Student: One lysine side chain on the target, a stress-response A/B barrel domain-containing protein, meets three residues of this 91-residue minibinder at once.

Target: MIKHIVMWKLKENDKDNDKFENAKTIKNKLESLNGVIPEIKYIEVGVNSEKFENNYDVVLVSEFDSFEDLDIYQKHPEHVKVGKFVKSVAEIRTAVDYEF

Starting binder: SEDDKRLVDVEDFFENLPPGWFKVRVELLNVPEYARPLARAIRRFVRRVGGIEITIAREGNTIYIGVRKREALQMAAIINDAFNEVKREMQ

The predicted pose of the binder on its target:
């Protein structure tokens, strides 16, 4: 099986960005893919507490049967839509993929 | 002595990782100018910690890192700390 872990740091608060609200939106959008993209065997999204400014803001923990299934997930149209939103509000994306 | 040198050639980077090593991808989004200083900071933090074996390369706004399984979470923490330092320096 494949563990796919992704962490983001989001844009700072300004007139156009609410970092905490954007993090919650990412959580909702990503977790909504469960049951829509059958290759997802596990999905959980965590949002960092507003009290811990230096941490990553959002974490995705997900599992897939294979690297092929991970690739199908990443190219899925519904995932691509979520990805566009994430890219509009994030500064850095750190991804770790491994077999277990 | 056998070769302890890290591979820097991005084309072969992930194909030449030792078996069981973790593939880490770091993408700079909306702050592409941080990519080069971030890659440099990651190398500096890894050296400071000591005992971590990595292979690292950068292409554009993406940094590719190979690490052993046991250091993958530590690498995520190193990347976070390095990014916070770069962000502070660039502002």
């Amino acid at each position: 099986m494949i563990k796919h872990i992704v962490m983001w740091k989001l844009k700072e608060n300004d007139k156009d960005n609410d970092k905490f609200e954007n993090a919650k939106t990412i959580k909702n959008k990503l977790e909504s893919l469960n049951g829509v993209i059958p290759e997802i065997k596990y999905i959980e999204v965590g949002v960092n507490s507003e009290k811990f400014e230096n941490n990553y803001d959002v974490v995705l923990v997900s599992e897939f049967d294979s690297f092929e299934d991970l690739d199908i997930y990443q190219k899925h149209p519904e995932h691509v839509k979520v990805g566009k939103f994430v890219k509009s509000v994030a500064e850095i994306r750190t991804a770790v993929d491994y077999e277990f | 002595s056998e070769d302890d040198k890290r591979l820097v050639d991005v084309e072969d980077f992930f194909e030449n990782l030792p078996p069981g090593w973790f593939k880490v991808r770091v993408e700079l989004l909306n702050v592409p100018e941080y990519a080069r200083p971030l890659a440099r900071a990651i190398r500096r933090f890894v050296r400071r910690v000591g005992g971590i074996e990595i292979t690292i390369a950068r292409e554009g706004n993406t940094i590719y890192i190979g690490v052993r399984k046991r250091e993958a979470l530590q690498m995520a923490a190193i990347i976070n700390d390095a990014f916070n330092e770069v962000k502070r320096e660039m502002q």

What surrounds that lysine?

Tutor: That is target K9. Binder helix 3 lies over it and the neighbouring loops, while binder strand 1 pairs with the target strand running from E91 to D97. Every structure and outcome we discuss is computed, not measured. Each mutant is compared with the reference, meaning the best design so far.

Student: Binder L28 rests on target I92, and binder F83 on target K9, E91 and I92. Is the L28K, F83S mutant predicted to bind better, worse or the same?

Tutor: Far worse. Both positions still reach target I92, but S83 misses target E91. Two polar replacements probably cover this hydrophobic spot poorly, though neither can be blamed alone.

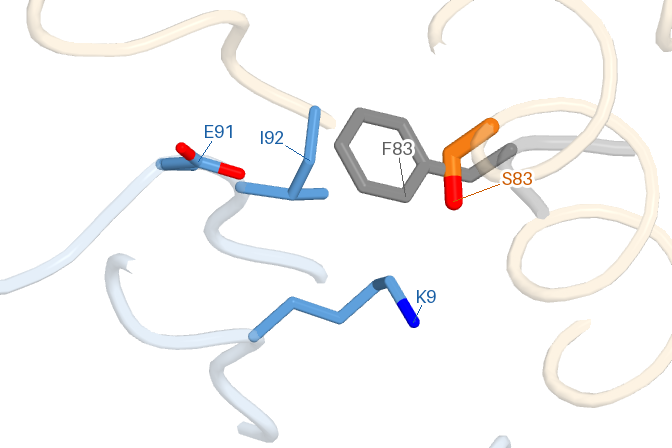
F83S beside target K9, E91 and I92, with the old side chain gray, the new one orange and target residues blue. These views use one predicted model apiece and draw its polar contacts as dashes; the description keeps to bonds found in a majority of the models.

Student: L29, on strand 1, touches target K87, A90 and E91. Would L29I lose grip?

Tutor: No, its predicted grip tightens, and it becomes the reference. Isoleucine keeps those contacts and the backbone hydrogen bond to target E91, while binder R25 loses its salt bridge to target D97. The contacts don't explain the gain; perhaps a beta-branched residue steadies the strand.

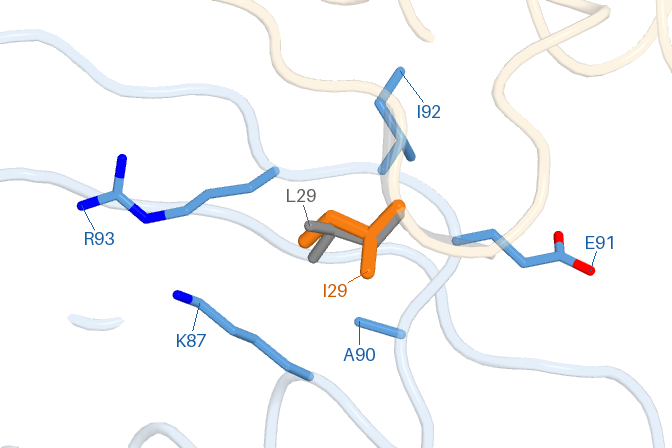
L29I beside target K87, A90 and E91.

Student: V24, on the same strand, leans on target V96. Would V24M strengthen binding?

Tutor: No, predicted binding stays about the same. Methionine touches the same valine, so its extra length seems to add little.

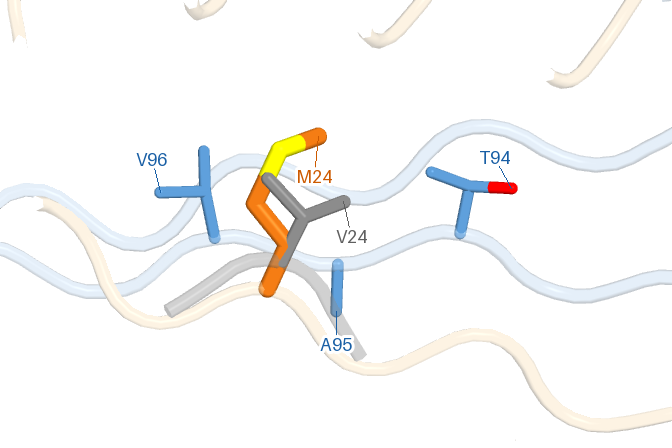
V24M beside target T94, A95 and V96.

Student: N80, on helix 3, hydrogen-bonds to target K9 and the N54 backbone, and touches target N55 and Y56. How does N80Y compare with the reference?

Tutor: It is predicted to be far worse. Tyrosine touches all four and bonds to the target N55 backbone, but both original hydrogen bonds go, as does binder N84's bond to target K9. The ring probably disrupts a closely fitted polar network.

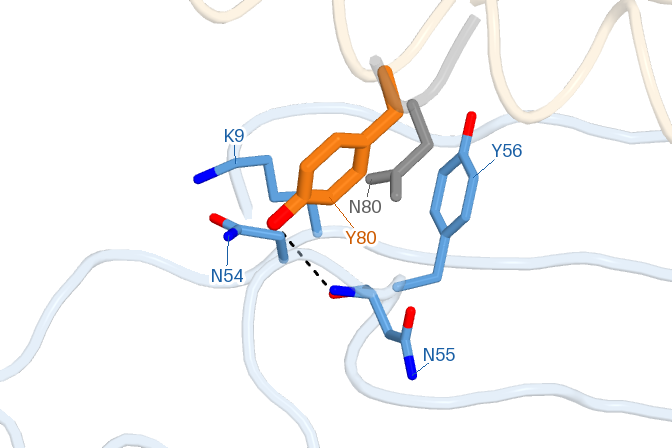
N80Y beside target K9, N54, N55 and Y56.

Student: Would F83I, replacing the ring over target K9, E91 and I92, loosen the grip?

Tutor: Yes, the modelled grip loosens. Isoleucine keeps target K9 and I92 and adds Y56, but loses E91. Being hydrophobic seems insufficient here.

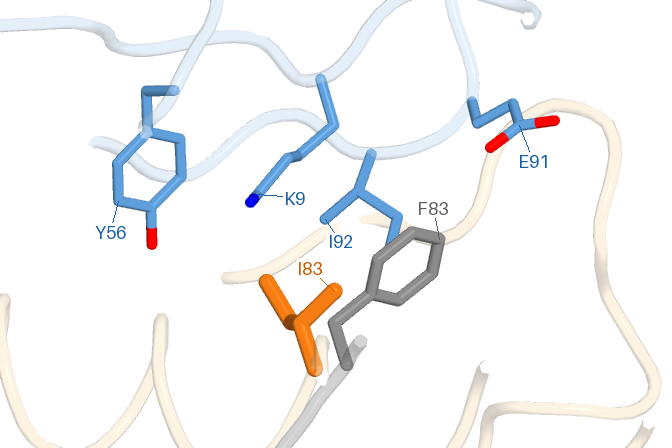
F83I beside target K9, Y56, E91 and I92.

Student: A76, on helix 3, hydrogen-bonds to target Y56 through its backbone. If the binder carried A76M, would it bind more strongly?

Tutor: Yes, stronger binding is predicted, and this is the new reference. Methionine keeps that bond and reaches target M7 and T94, probably filling space over the sheet that alanine leaves empty.

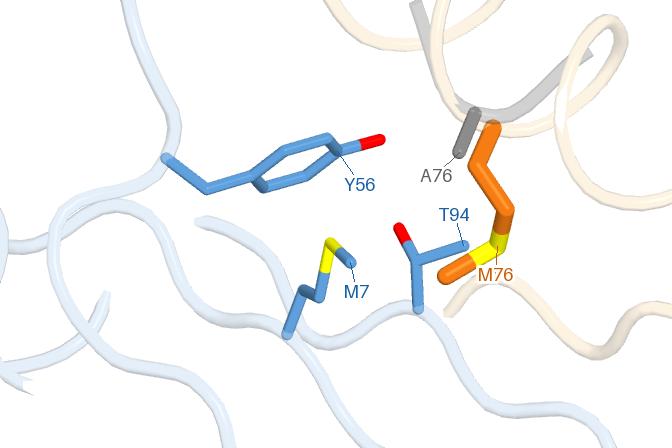
A76M beside target M7, Y56 and T94.

Student: F83 still covers target K9, E91 and I92. Is F83M better, worse or the same?

Tutor: Worse, by prediction. Methionine retains target K9 and I92 but not E91, and binder L28 slips off target I92. A flexible chain apparently cannot stand in for a broad, flat ring.

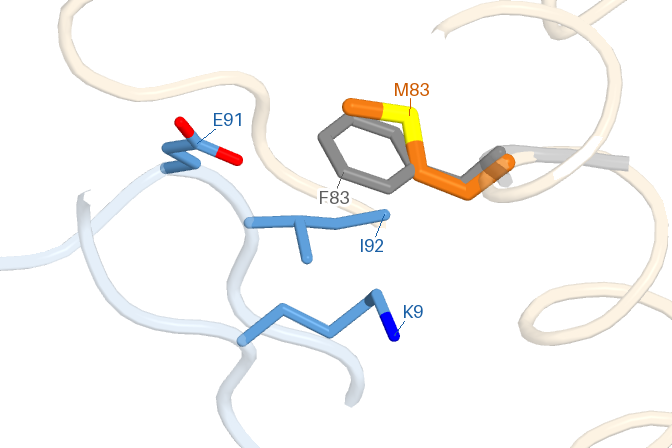
F83M beside target K9, E91 and I92.

Student: V24 now only grazes target T94 and A95, while N80 bonds to target K9 and N54. Would V24L with N80Q lose grip?

Tutor: Yes, the predicted grip loosens greatly. L24 meets target V96, and Q80 bonds to the backbones of target N54 and Y56, but neither Q80 nor binder N84 bonds to target K9. Glutamine may be too long for that network, though the edits are not separated.

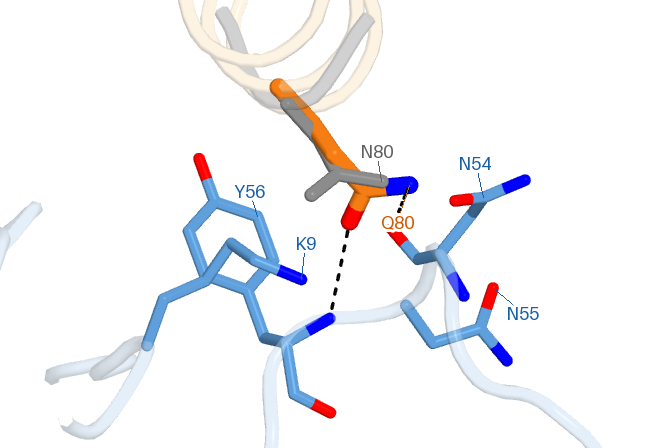
N80Q beside target K9, N54, N55 and Y56.

Student: Would F83Y, adding a hydroxyl to the ring on target K9, E91 and I92, make binding stronger?

Tutor: No, computed binding is about the same. Tyrosine rests on target K9 and I92 and hydrogen-bonds to E91. The ring probably preserves the fit, while the new bond may merely replace one to water.

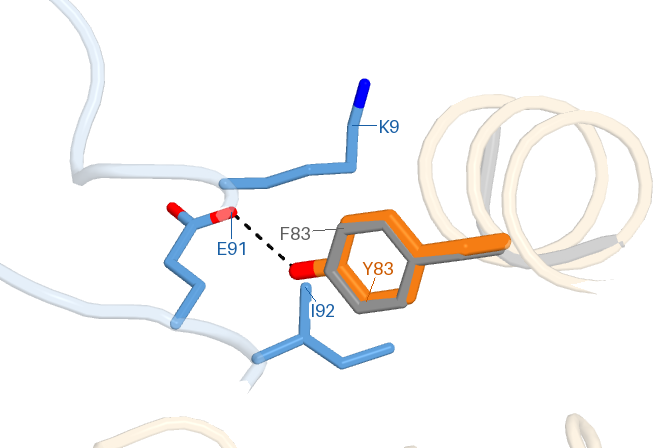
F83Y beside target K9, E91 and I92.

Student: I29 contacts target K87, A90 and E91, and V31, in the following loop, also touches that glutamate. Where does I29V with V31E stand against the reference?

Tutor: Far below it in the predictions. V29 keeps its partners and adds target I92, but E31 has no lasting contact, and binder N30 leaves target K11. Repulsion between binder E31 and target E91 is plausible, but I29V may contribute.

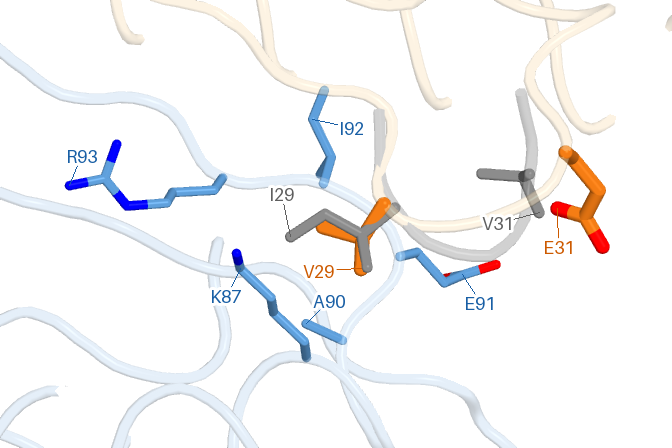
I29V and V31E beside target K87, A90, E91 and I92.

Student: I79, on helix 3, just brushes target Y56, I92 and T94, near F83 on target K9, E91 and I92. Would I79Y with F83K weaken the hold?

Tutor: Yes, the modelled hold is much weaker. Y79 touches and hydrogen-bonds to target Y56, but K83 retains only target I92. Losing the ring at 83 fits the earlier setbacks, though Y79 might also crowd binder M76, which loses contact with target Y56 and T94.

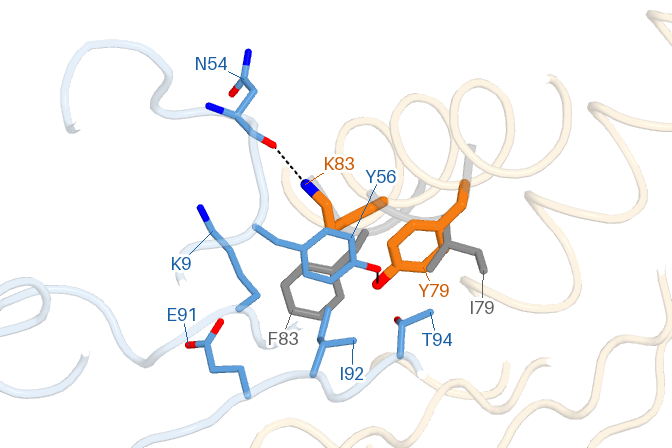
I79Y and F83K beside target K9, Y56, E91 and I92.

Student: R25 pairs with the backbone of target A95 and sits near the like charge of target R93, while V31 touches target E91. Would R25Y with V31Y bind more strongly?

Tutor: No, binding is predicted to weaken instead. The tyrosines keep target A95 and E91, and the like-charge pairing goes. However, binder L28 loses target I92, and binder N30 trades target K11 and K87 for a backbone bond to E91. The loop probably shifts, through either edit or both.

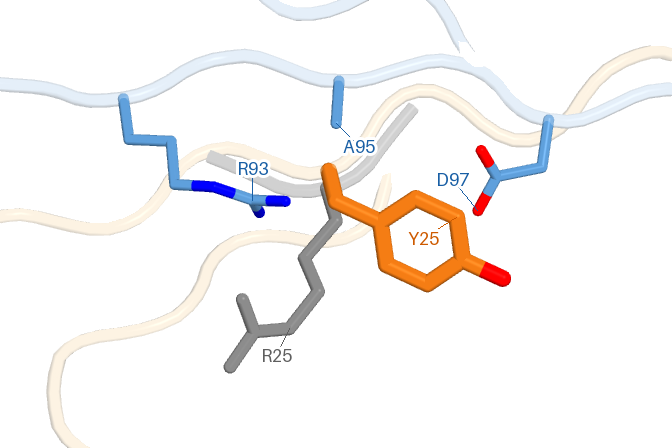
R25Y beside target R93, A95 and D97.

Student: N30 itself touches target K11 and bonds to the backbones of target K87 and A90. Is N30M better, worse or the same?

Tutor: About the same, as modelled. Methionine gives up the hydrogen bonds and lies against target K11, V89 and A90, so added packing may offset the loss.

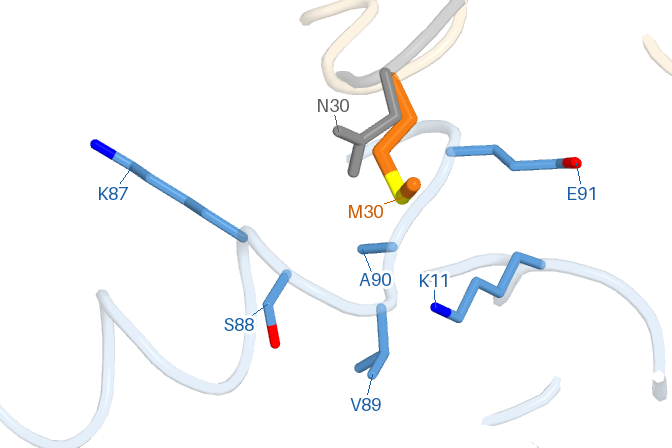
N30M beside target K11, K87, V89 and A90.

Student: The binder's own K87, on helix 3, forms salt bridges with target E12 and E91. Would K87L lose grip?

Tutor: Yes, its grip is expected to loosen. Leucine hardly reaches target E91, and both bridges vanish. This acidic pair appears to favor a positive partner.

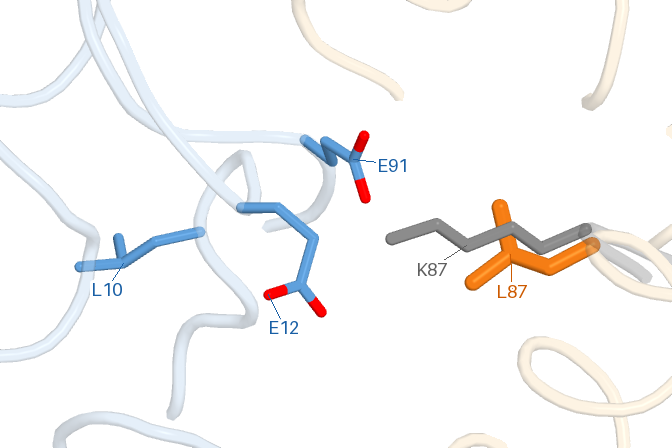
Binder K87L beside target L10, E12 and E91.

Student: V24 skims target T94 and A95, and I79 skims target Y56, I92 and T94. Would V24E with I79V strengthen binding?

Tutor: No, predicted binding hardly changes. E24 meets target V96, while V79 stays at the margin. Both positions seem loosely enough engaged to accept these edits.

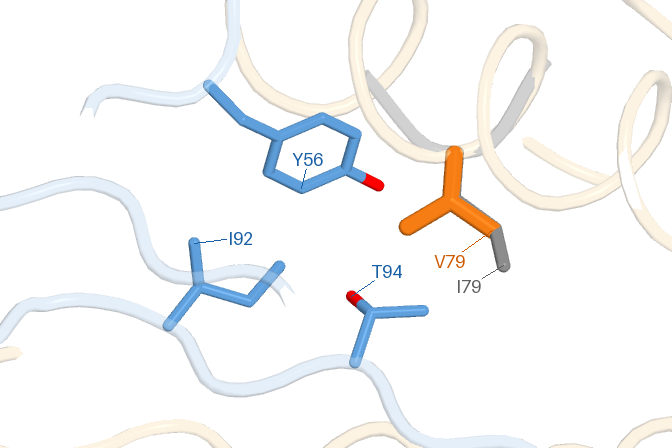
I79V beside target Y56, I92 and T94.

Student: N80 bonds to target K9 and N54 and rests on target Y56. How does N80P compare?

Tutor: It is predicted to be worse. Only the contact with target Y56 survives, and binder N84 again loses target K9. Proline may strain the helix, but the broken lysine network is shared by all three replacements and is the likelier explanation.

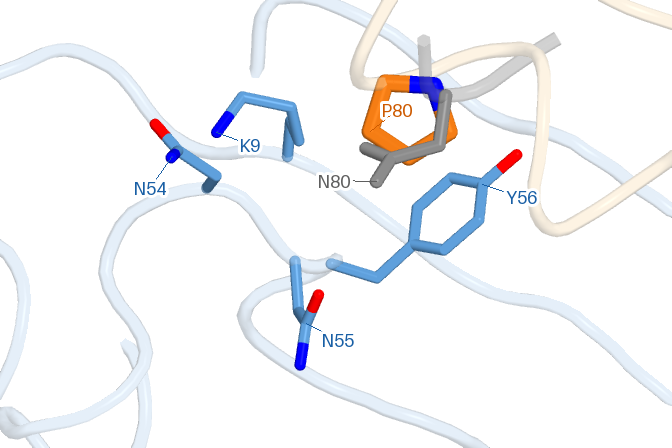
N80P beside target K9, N54, N55 and Y56.

Student: F22, on strand 1, lies on target V96 and Y98, and I79 still skims target Y56, I92 and T94. Would F22V with I79V loosen the grip?

Tutor: No, the predicted grip tightens, making this the reference. V22 keeps only target V96, and V79 remains marginal. Binder V24 regains target V96, while binder K69 reaches target Y98 and the E99 backbone. Removing the ring may make room for that lysine, although neither edit appears alone.

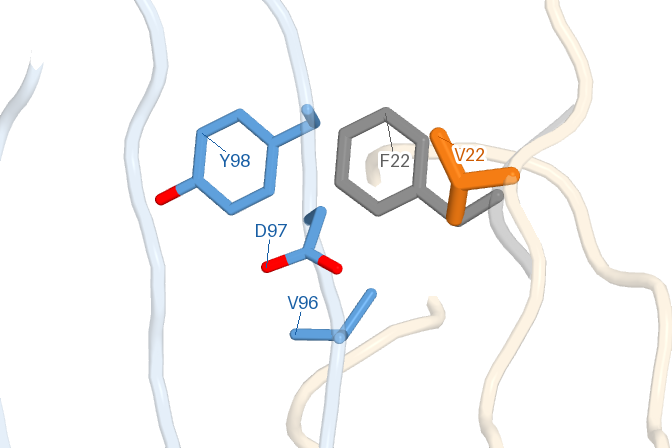
F22V beside target V96, D97 and Y98.

Student: So K69, on helix 3, touches target Y98 and bonds to target E99. Would K69M bind more strongly?

Tutor: No, modelled binding stays about the same. Methionine keeps target Y98 without the hydrogen bond, suggesting that bond is dispensable.

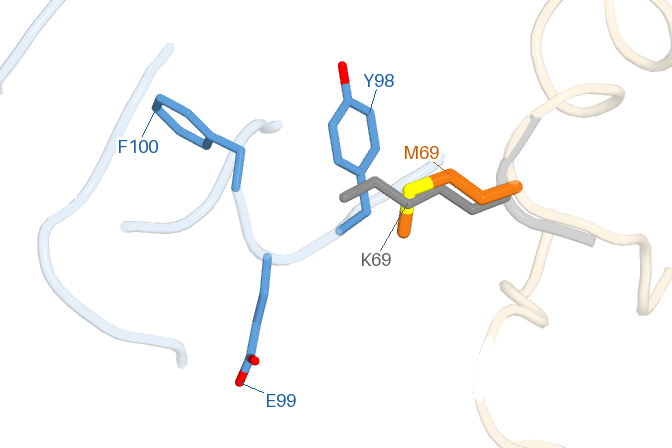
K69M beside target Y98, E99 and F100.

Student: K23, on strand 1, has only glancing contact with target A95, V96 and D97. Is K23L better, worse or the same?

Tutor: About the same in the predictions. Leucine is equally detached, so this side chain probably contributes little to the interface.

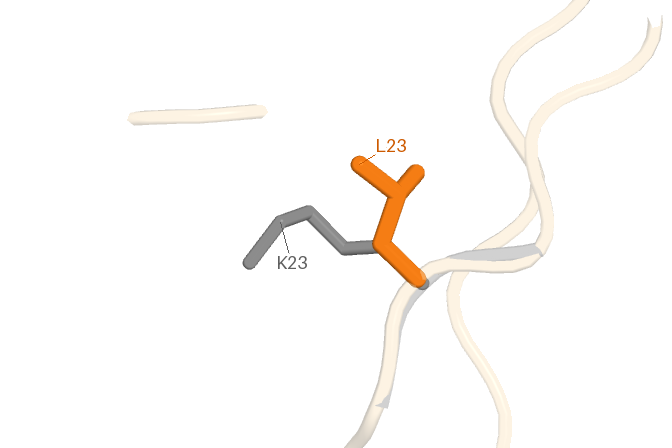
K23L, with no target residue near enough to be drawn.

Student: Which design is best overall?

Tutor: The one carrying F22V, L29I, A76M and I79V. It is predicted to bind far better than the start, with a confidently modelled interface.

Final binder: SEDDKRLVDVEDFFENLPPGWVKVRVELINVPEYARPLARAIRRFVRRVGGIEITIAREGNTIYIGVRKREALQMMAIVNDAFNEVKREMQ

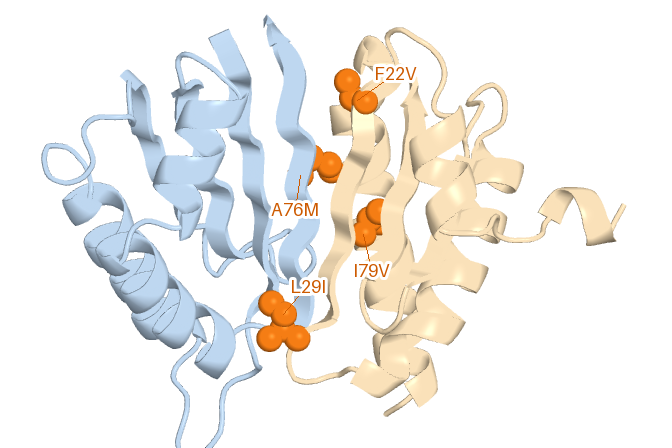
The final complex, with the target pale blue, the binder pale orange and side chains that differ from the start as orange spheres.

Student: What does this target want from a binder?

Tutor: The predictions favor a strand paired with the backbones of target E91, R93 and A95, with isoleucine at binder position 29 and hydrophobic side chains at 26 and 28 over target I92. On the helix, they favor methionine at 76, which in the final design spreads across target I5, M7 and T94 to V96. They also favor asparagines at 80 and 84 bonding to target K9 and N54, an aromatic ring at 83, and a positive charge at 87 between target E12 and E91.

Binder positions 23, 24, 30 and 69 tolerate some change, and valines at 22 and 79 are favored together. The predictions argue against replacing N80, removing the ring at 83 or neutralizing 87. Less certainly, since those edits come paired with others, they also disfavor charge at 28 and acidic or bulky side chains at 31.